# Designing a nanobody against a hemerythrin domain

The binder covered a largely helical surface of its target, a hemerythrin domain-containing protein from Wohlfahrtiimonas. Acidic side chains ran through this patch, mixed with nonpolar and basic ones.

The target sequence, possibly one domain of the full protein: MKRDPRLIEFSREHHSALKLGLLIKNSDDLPLLIKEIKKAKGMLLNHFAEEETDLLSIMNEMNSPNLVAQFESDHKQLRAYLHQSELALDDVKAFGALLTSHSRFEEKELFQAIQAYWAETETGNQ

The starting nanobody, 123 residues long: QVQLQESGGGLVQAGGSLRLSCAASGQTSGLGIMGWFRQAPGKEREFVALITFSSGTTYYADSVQGRFTISRDNAETTVYLQMNSLKPEDTAVYYCAARRALSREYPSREYYWGQGTQVTVSS

Predicted starting complex, target first:
């Protein structure tokens, strides 16, 4: 399914998040991983804020409580990792795994459901 | 189409406070989010705070959480950033930013930007 223009920039941010997740998966170099997480933190926090701004209202219109629950729970947990002043290697590994699974959830489930909803409900010149 | 005007920047001692304002004008009826980004010399522009118009929900960068408060005037498209407990690392040009709620007509997350206001925090 072609990505809807309203979701393209979010998908580009997911590619960056997946690259970070892969680095975390493949390395045990804690100082390097902390440095890379710090570099991404501003983008990730902004990404979560902007998704909540644009997507929660759509998901509520779709009456999709399971999607909302997973979306909000994942964002809450990811923010909790990003707000920790110290991260042990185990915390970093859990963060990377969640960042990866969340990004894939959005690309493979959430964004596809939103696009199907828009295809069914939007009027206008088609 | 949308013009943003910041005010309230200046020089302040560490520990001090400033209040920034941003007024939006032009075709503002479709704006869904406004906020602040900042750019220190030699660094990339970074997210500081955002507020949604639909629910008034606020979001903050980790570095300013608990010290900065974003708010808006319900009657106007004006947002404020109350900056307390300022630190030298808060020194930057602060940019007001706004964008429309995503729609088929406006599908991109393109921000309108103000010209910026300098905040300098001396030690």
């Amino acid at each position: 399914m072609k990505r809807d223009p309203r979701l393209i920039e979010f998908s580009r941010e997911h590619h960056s998040a997946l690259k970070l997740g892969l680095l975390i998966k493949n390395s045990d170099d804690l100082p390097l991983l902390i440095k890379e997480i710090k570099k991404a933190k501003g983008m990730l926090l902004n990404h979560f804020a902007e998704e909540e701004t644009d997507l929660l209202s759509i998901m509520n219109e779709m009456n999709s409580p399971n999607l909302v629950a997973q979306f909000e729970s994942d964002h809450k947990q990811l923010r909790a990792y990003l707000h920790q002043s110290e991260l042990a290697l185990d915390d970093v590994k859990a963060f990377g795994a969640l960042l990866t699974s969340h990004s894939r959830f959005e690309e493979k489930e959430l964004f596809q459901a939103i696009q199907a909803y828009w295809a069914e409900t939007e009027t206008g010149n088609q | 189409q949308v013009q943003l005007q910041e005010s309230g920047g200046g020089l302040v001692q560490a520990g001090g406070s400033l209040r920034l304002s941003c007024a939006a004008s032009g075709q503002t009826s479709g704006l869904g989010i406004m906020g602040w980004f900042r750019q220190a010399p030699g660094k990339e522009r970074e997210f500081v705070a955002l507020i949604t118009f639909s629910s008034g929900t606020t979001y903050y960068a980790d570095s300013v959480q608990g010290r900065f408060t974003i708010s808006r005037d319900n009657a106007e498209t004006t947002v404020y950033l109350q900056m307390n407990s300022l630190k030298p690392e808060d020194t930057a040009v602060y940019y007001c930013a706004a964008r429309r709620a995503l729609s088929r007509e406006y599908p991109s997350r393109e921000y309108y930007w103000g010209q910026g206001t300098q905040v300098t925090v001396s030690s």

Numbering runs sequentially along each chain and follows no antibody scheme. All structures and effects on binding were computational predictions, and none was measured.

At the start, the binder's CDR1 and CDR2 lay against target A49, E52 and T53. CDR3 met target E50 and D54 and reached out to R6 and E122, while framework D62 paired with target K41. Each variant was built on the running best, initially this starting design.

## R to A at position 99

As a variant of the running best, R to A at position 99 was predicted to be a far weaker binder. This CDR3 arginine had formed salt bridges with target E50 and D54. With alanine, the complex could not be modelled reliably. The mutation removed charge and bulk together, so either loss could have mattered.

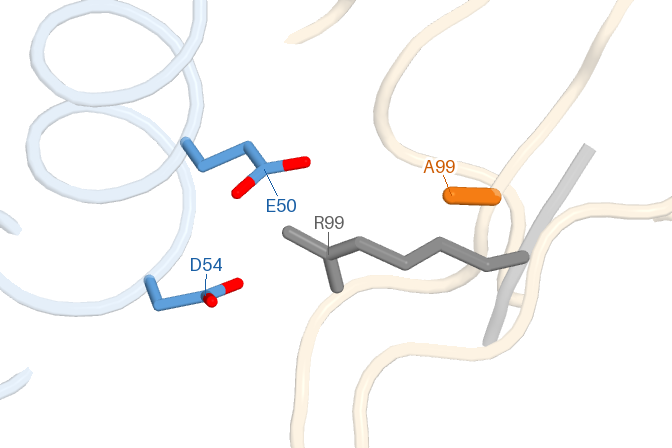
R to A at position 99 near target E50 and D54, with the old side chain gray, the new one orange and target residues blue. Each close-up shows one of several predicted models, with close polar atoms joined by dashes; some don't hold up in repeat predictions, and the text doesn't count them.

## T to I at position 52

In the variant with T to I at position 52, predicted recognition was poorer than in the running best. This CDR2 residue rested against target T53 both before and after trading its hydroxyl for more hydrocarbon, so the contacts did not explain the decline.

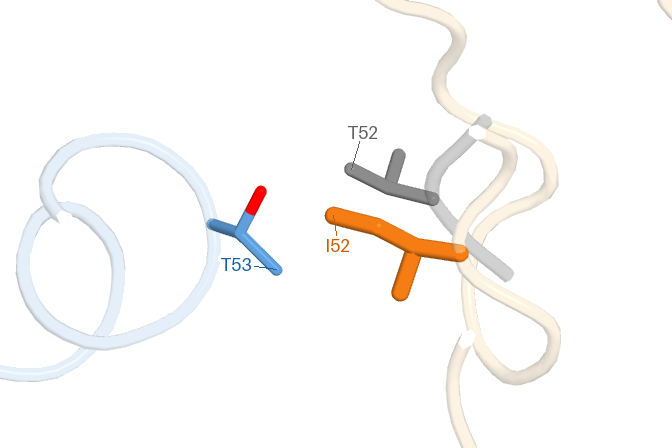
T to I at position 52, beside target T53.

## R to Y at position 104

With R to Y at position 104, modelled binding suffered badly. The CDR3 arginine had lain along target E122 and formed a salt bridge with it, whereas the variant found no dependable placement. A rigid aromatic ring may have fitted poorly where a flexible chain had been.

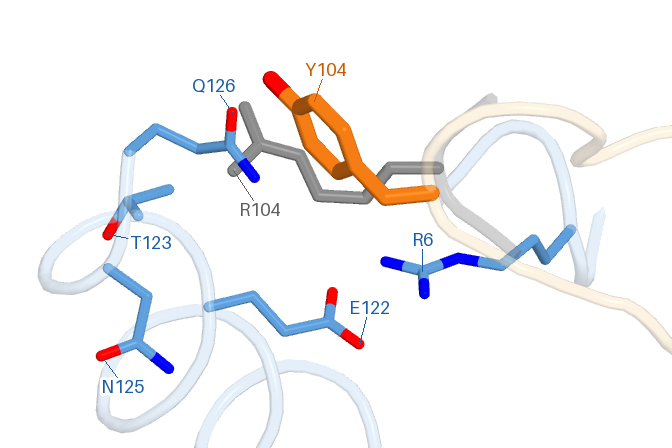
R to Y at position 104, with target R6, E122 and N125.

## S to L at position 54

S to L at position 54 rendered the binder more potent in the prediction. The CDR2 serine had made no lasting contact, but leucine reached target L56 and S57, plausibly covering exposed nonpolar surface.

The pose also shifted. Binder T52 moved from target T53 to A49, binder S55 gained a hydrogen bond to target E52, and framework F47 left target L45 and N46. This variant became the running best.

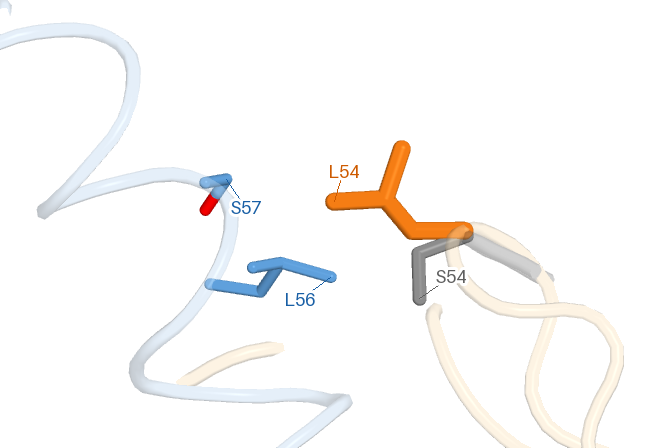
S to L at position 54, with target L56 and S57 and the old binder laid onto the new pose.

## R to Y at position 100

The variant with R to Y at position 100 was predicted to bind far more weakly than the running best. The CDR3 arginine had only grazed target D54, and tyrosine found no consistent partner. Elsewhere, binder L54 lost target L56 and S57, and binder T52 lost target A49. The damage therefore seemed indirect, perhaps arising from altered loop shape.

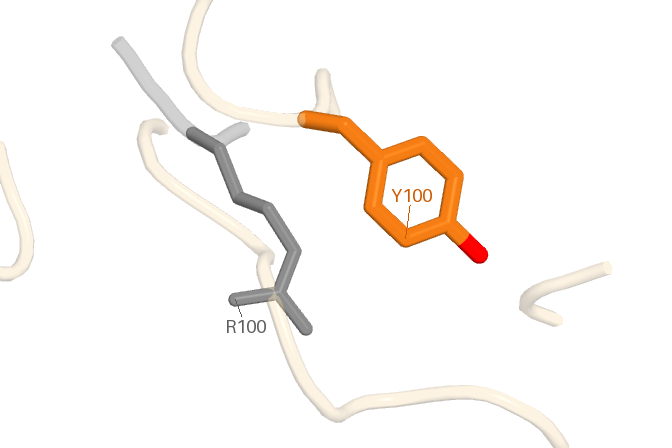
R to Y at position 100, with no target residue near enough to draw.

## L to Q at position 54, T to G at 57 and R to Y at 104

After L to Q at position 54, T to G at 57 and R to Y at 104, the computed affinity was much lower. No credible pose remained. In the running best, binder L54 had touched target L56 and S57, binder T57 had hydrogen-bonded to target E52, and binder R104 had leaned on target E122. Tyrosine at 104 had already been harmful alone, so the cost of the CDR2 mutations could not be read from this variant.

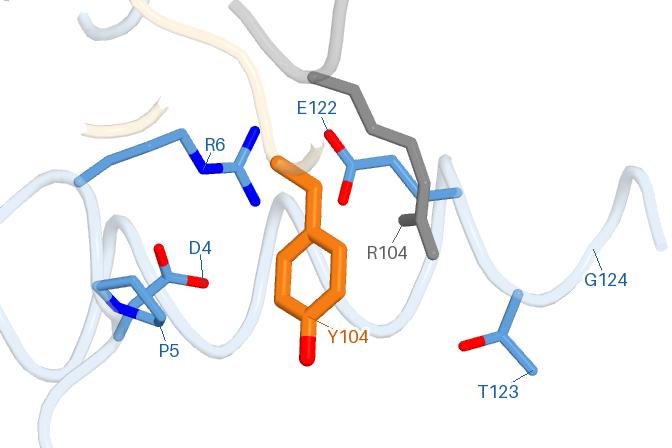
R to Y at position 104 within the triple variant, with target P5, R6 and E122.

## G to W at position 32

G to W at position 32 produced a much weaker predicted binder. The CDR1 glycine had just brushed target T53, while tryptophan pressed against it and hydrogen-bonded to target D54. However, the pose shifted, pulling binder L54 off target L56 and S57 and binder T52 off target A49. The large ring appeared to win local contacts at the expense of the wider fit.

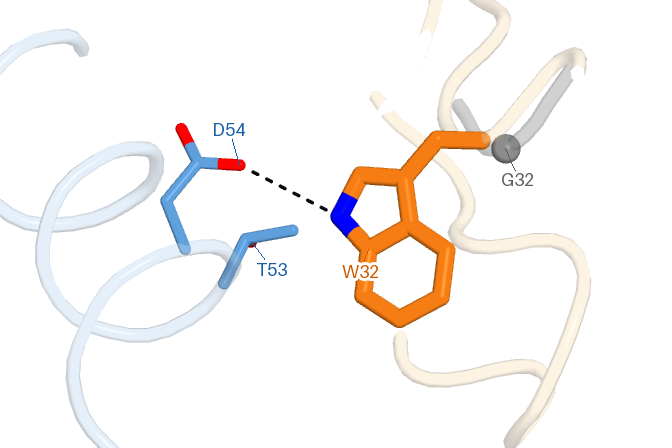
G to W at position 32, with target T53 and D54 and the old binder laid onto the new pose.

## I to A at position 33, T to I at 52 and R to L at 99

With I to A at position 33, T to I at 52 and R to L at 99, predicted recognition improved over the running best. Binder A33 still touched target T53, and binder L99 joined it there, giving up the arginine's salt bridges to target E50 and D54. Binder I52 lay against target E52 instead of A49. Binder Y59 gained contact with target F48 and E52, including a hydrogen bond to the glutamate, which binder S55 and T57 released.

Shrinking residue 33 may have made room for nonpolar repacking around target T53, though no single mutation could take the credit. Isoleucine at 52 had been unfavorable alone, which suggested that context mattered. All three mutations were carried forward in the new running best.

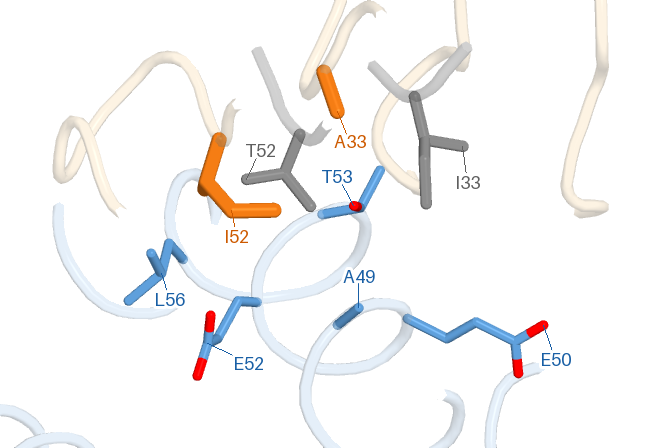
T to I at position 52 and I to A at position 33, with target A49, E52 and T53.

## R to L at position 104

Modelled binding was essentially unaffected by R to L at position 104. Leucine rested against target E122 as arginine had, suggesting that an aliphatic chain sufficed here without a positive charge. The running best kept arginine.

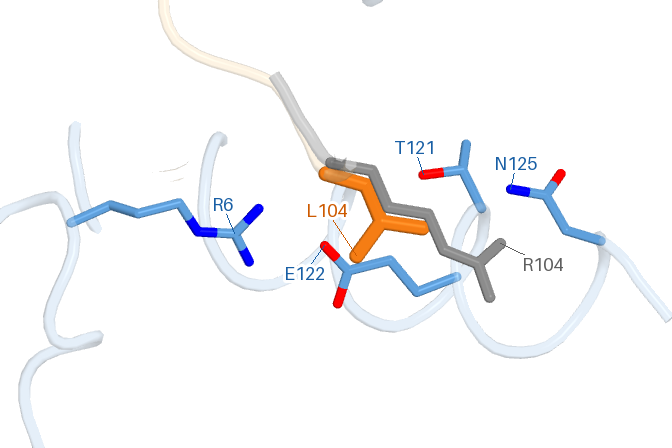
R to L at position 104, with target R6, E122 and N125.

## A to L at position 33, L to S at 54 and L to R at 99

Together, A to L at position 33, L to S at 54 and L to R at 99 rendered the binder far less potent in the prediction. Binder L33 still met target T53, and binder R99 restored the salt bridges to target E50 and D54. But serine at 54 abandoned target L56 and S57, the pose moved, and binder Y59 lost target L45 and F48. The recovered charge pairs apparently could not offset the other changes.

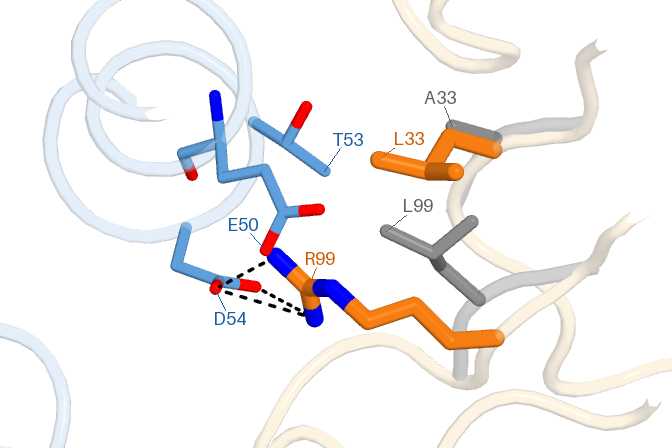
L to R at position 99 and A to L at position 33, with target E50, T53 and D54 and the old binder laid onto the new pose.

## G to S at position 30

The variant with G to S at position 30 and the running best were predicted to bind about equally. Neither residue at this CDR1 position held any contact with the target, which probably explained the tolerance. Glycine stayed.

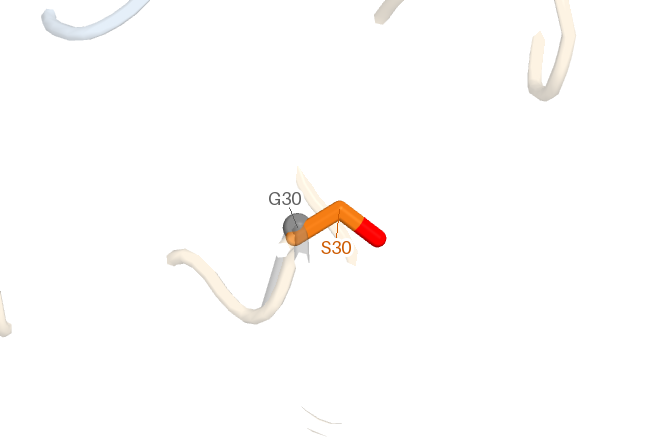
G to S at position 30, with no target residue within drawing range.

## A to L at position 33

After A to L at position 33 alone, the expected affinity was far lower. Alanine had sat against target T53, and with leucine the binder could not be placed with confidence. Although the starting design had accommodated isoleucine, there was probably little room left once binder I52 and L99 were present.

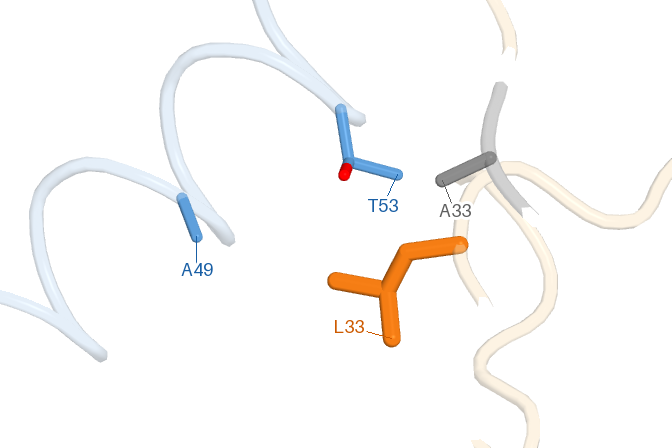
A to L at position 33, with target A49 and T53.

## Y to R at position 59

Y to R at position 59 gave a far weaker predicted binder. This CDR2 tyrosine had spread across target L45, F48, A49, E52 and R79, hydrogen-bonding to E52 and R79. Arginine left the pose unresolved. It presumably could not replace the ring's nonpolar face, and it may have been repelled by target R79.

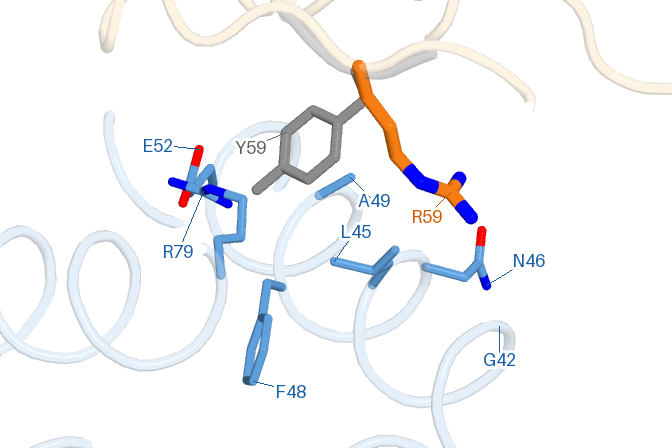
Y to R at position 59, with target L45, F48, A49, E52 and R79.

## Y to W at position 59, R to G at 104 and R to H at 109

With Y to W at position 59, R to G at 104 and R to H at 109, computed recognition was much poorer than in the running best. No trustworthy complex emerged. Tryptophan lacked the tyrosine's hydroxyl, and glycine had no side chain to offer target E122. Histidine, shorter and mostly neutral, was unlikely to keep the salt bridges from CDR3 R109 to target E50 and D54. Any of these could have contributed.

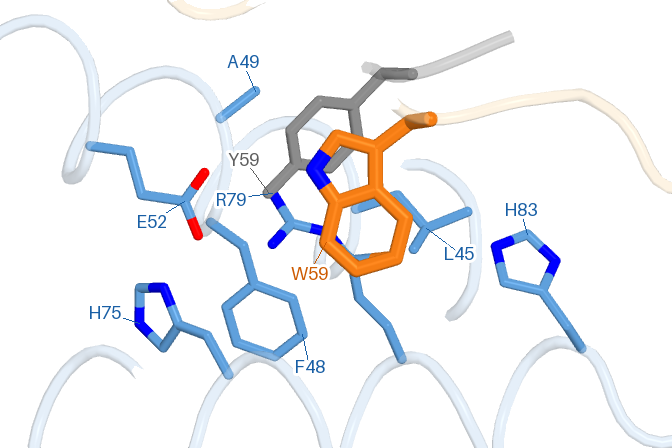
Y to W at position 59 within the triple variant, with target F48, E52 and R79.

## I to R at position 52, L to K at 102 and R to N at 109

Predicted binding suffered severely with I to R at position 52, L to K at 102 and R to N at 109. The variant had no convincing pose. Charged chains replaced binder I52, which had rested on target E52, and CDR3 L102, which had touched target D54 and shared a backbone hydrogen bond with it. Asparagine removed the charge that paired with target E50 and D54. The effects were inseparable, but placing cations near acids was evidently not enough.

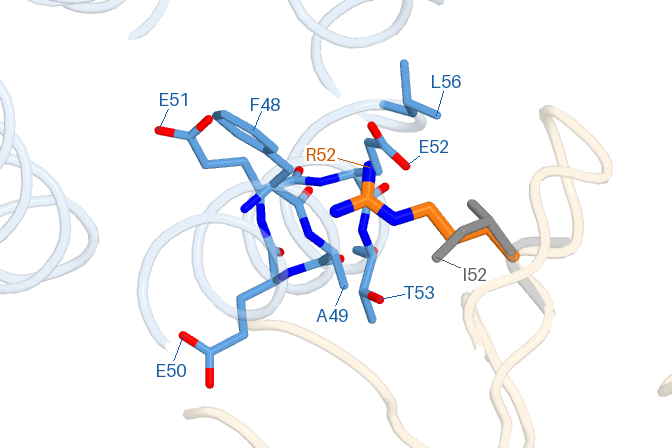
I to R at position 52 near target A49, E52 and T53, with the variant laid onto the earlier design's pose.

## A to H at position 101

A to H at position 101 left the binder neither more nor less potent in the prediction. This CDR3 alanine had touched target D54, and histidine extended the contact to target S57. The added polar contact seemed to be worth little, and alanine was retained.

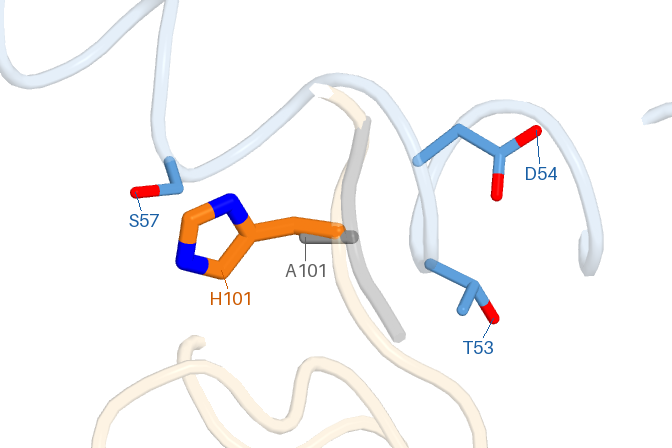
A to H at position 101, with target T53, D54 and S57.

## L to F at position 102

The variant with L to F at position 102 was predicted to bind about as well as the running best. Leucine had engaged target D54. Phenylalanine kept a backbone hydrogen bond there and also reached target R6, F10, L55, I58 and W118, while binder I52 picked up target A49. The contacts did not explain why this broader, largely nonpolar footprint brought no gain. Leucine remained.

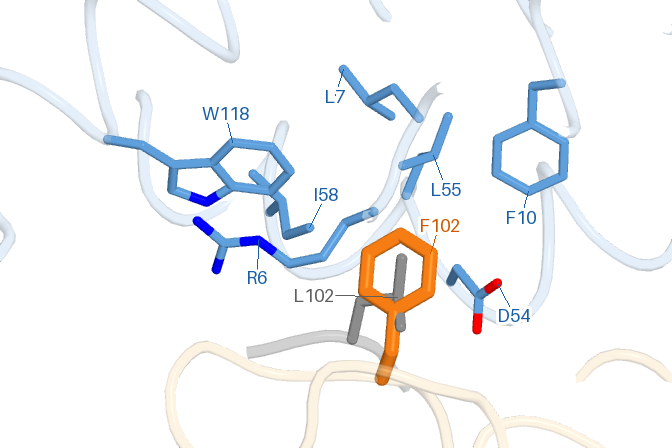
L to F at position 102, with target R6, F10, D54, L55, I58 and W118.

## L to I at position 102

After L to I at position 102, the predicted affinity was higher. Isoleucine kept the contact and a backbone hydrogen bond with target D54, and added target R6 and W118. Since phenylalanine had reached these too, the advantage may have come from shape, with branching near the backbone steadying the loop. This variant became the running best.

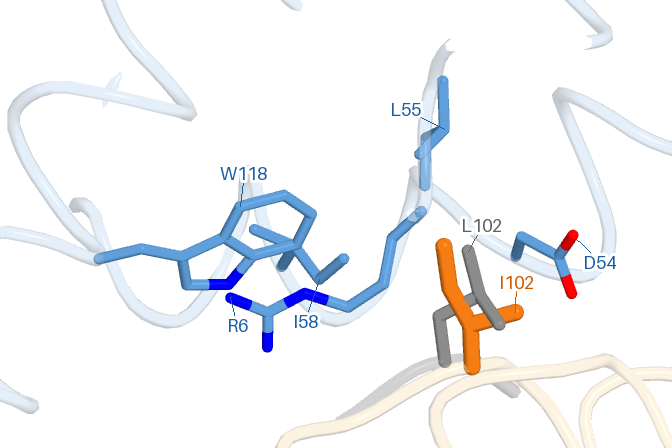
L to I at position 102, with target R6, D54 and W118.

## The resulting design

The best design overall carried I to A at position 33, T to I at 52, S to L at 54, R to L at 99 and L to I at 102. It was predicted to bind far better than the start, with a confidently modelled interface.

Its sequence: QVQLQESGGGLVQAGGSLRLSCAASGQTSGLGAMGWFRQAPGKEREFVALIIFLSGTTYYADSVQGRFTISRDNAETTVYLQMNSLKPEDTAVYYCAALRAISREYPSREYYWGQGTQVTVSS

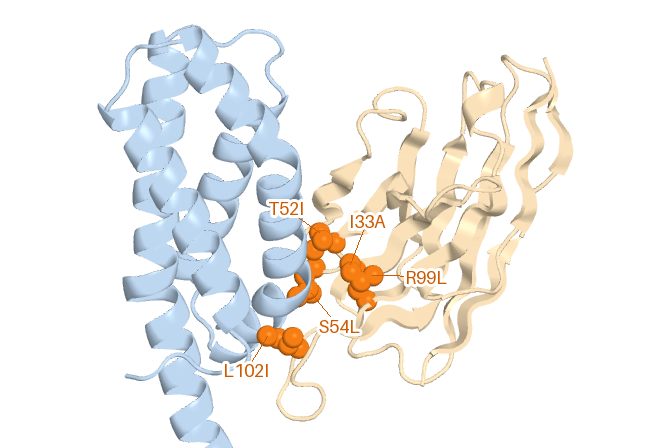
The whole final complex, with the target pale blue, the binder pale orange and side chains that differ from the start as orange spheres.

## What this target wants from a binder

The predictions favored well-fitted nonpolar side chains, even on this acidic surface. In CDR2, that meant leucine at 54 against target L56 and S57, and tyrosine at 59 spanning target L45, F48, E52 and R79. Around target E52 and T53, binder A33, I52 and L99 were favored as a set. At 102, isoleucine beside target R6, D54 and W118 did better than leucine or phenylalanine.

Charge pairs persisted between binder R109 and target E50 and D54, and between binder D62 and target K41, though neither position was tested alone. Position 104 accepted arginine or leucine, and positions 30 and 101 tolerated the changes tried.

The predictions argued against bulky aromatics at 32, 100 and 104, leucine at 33 in the repacked interface, arginine at 59, and alanine at 99. Extra contacts or salt bridges offered no predicted benefit in variants that dislodged CDR2 from the target.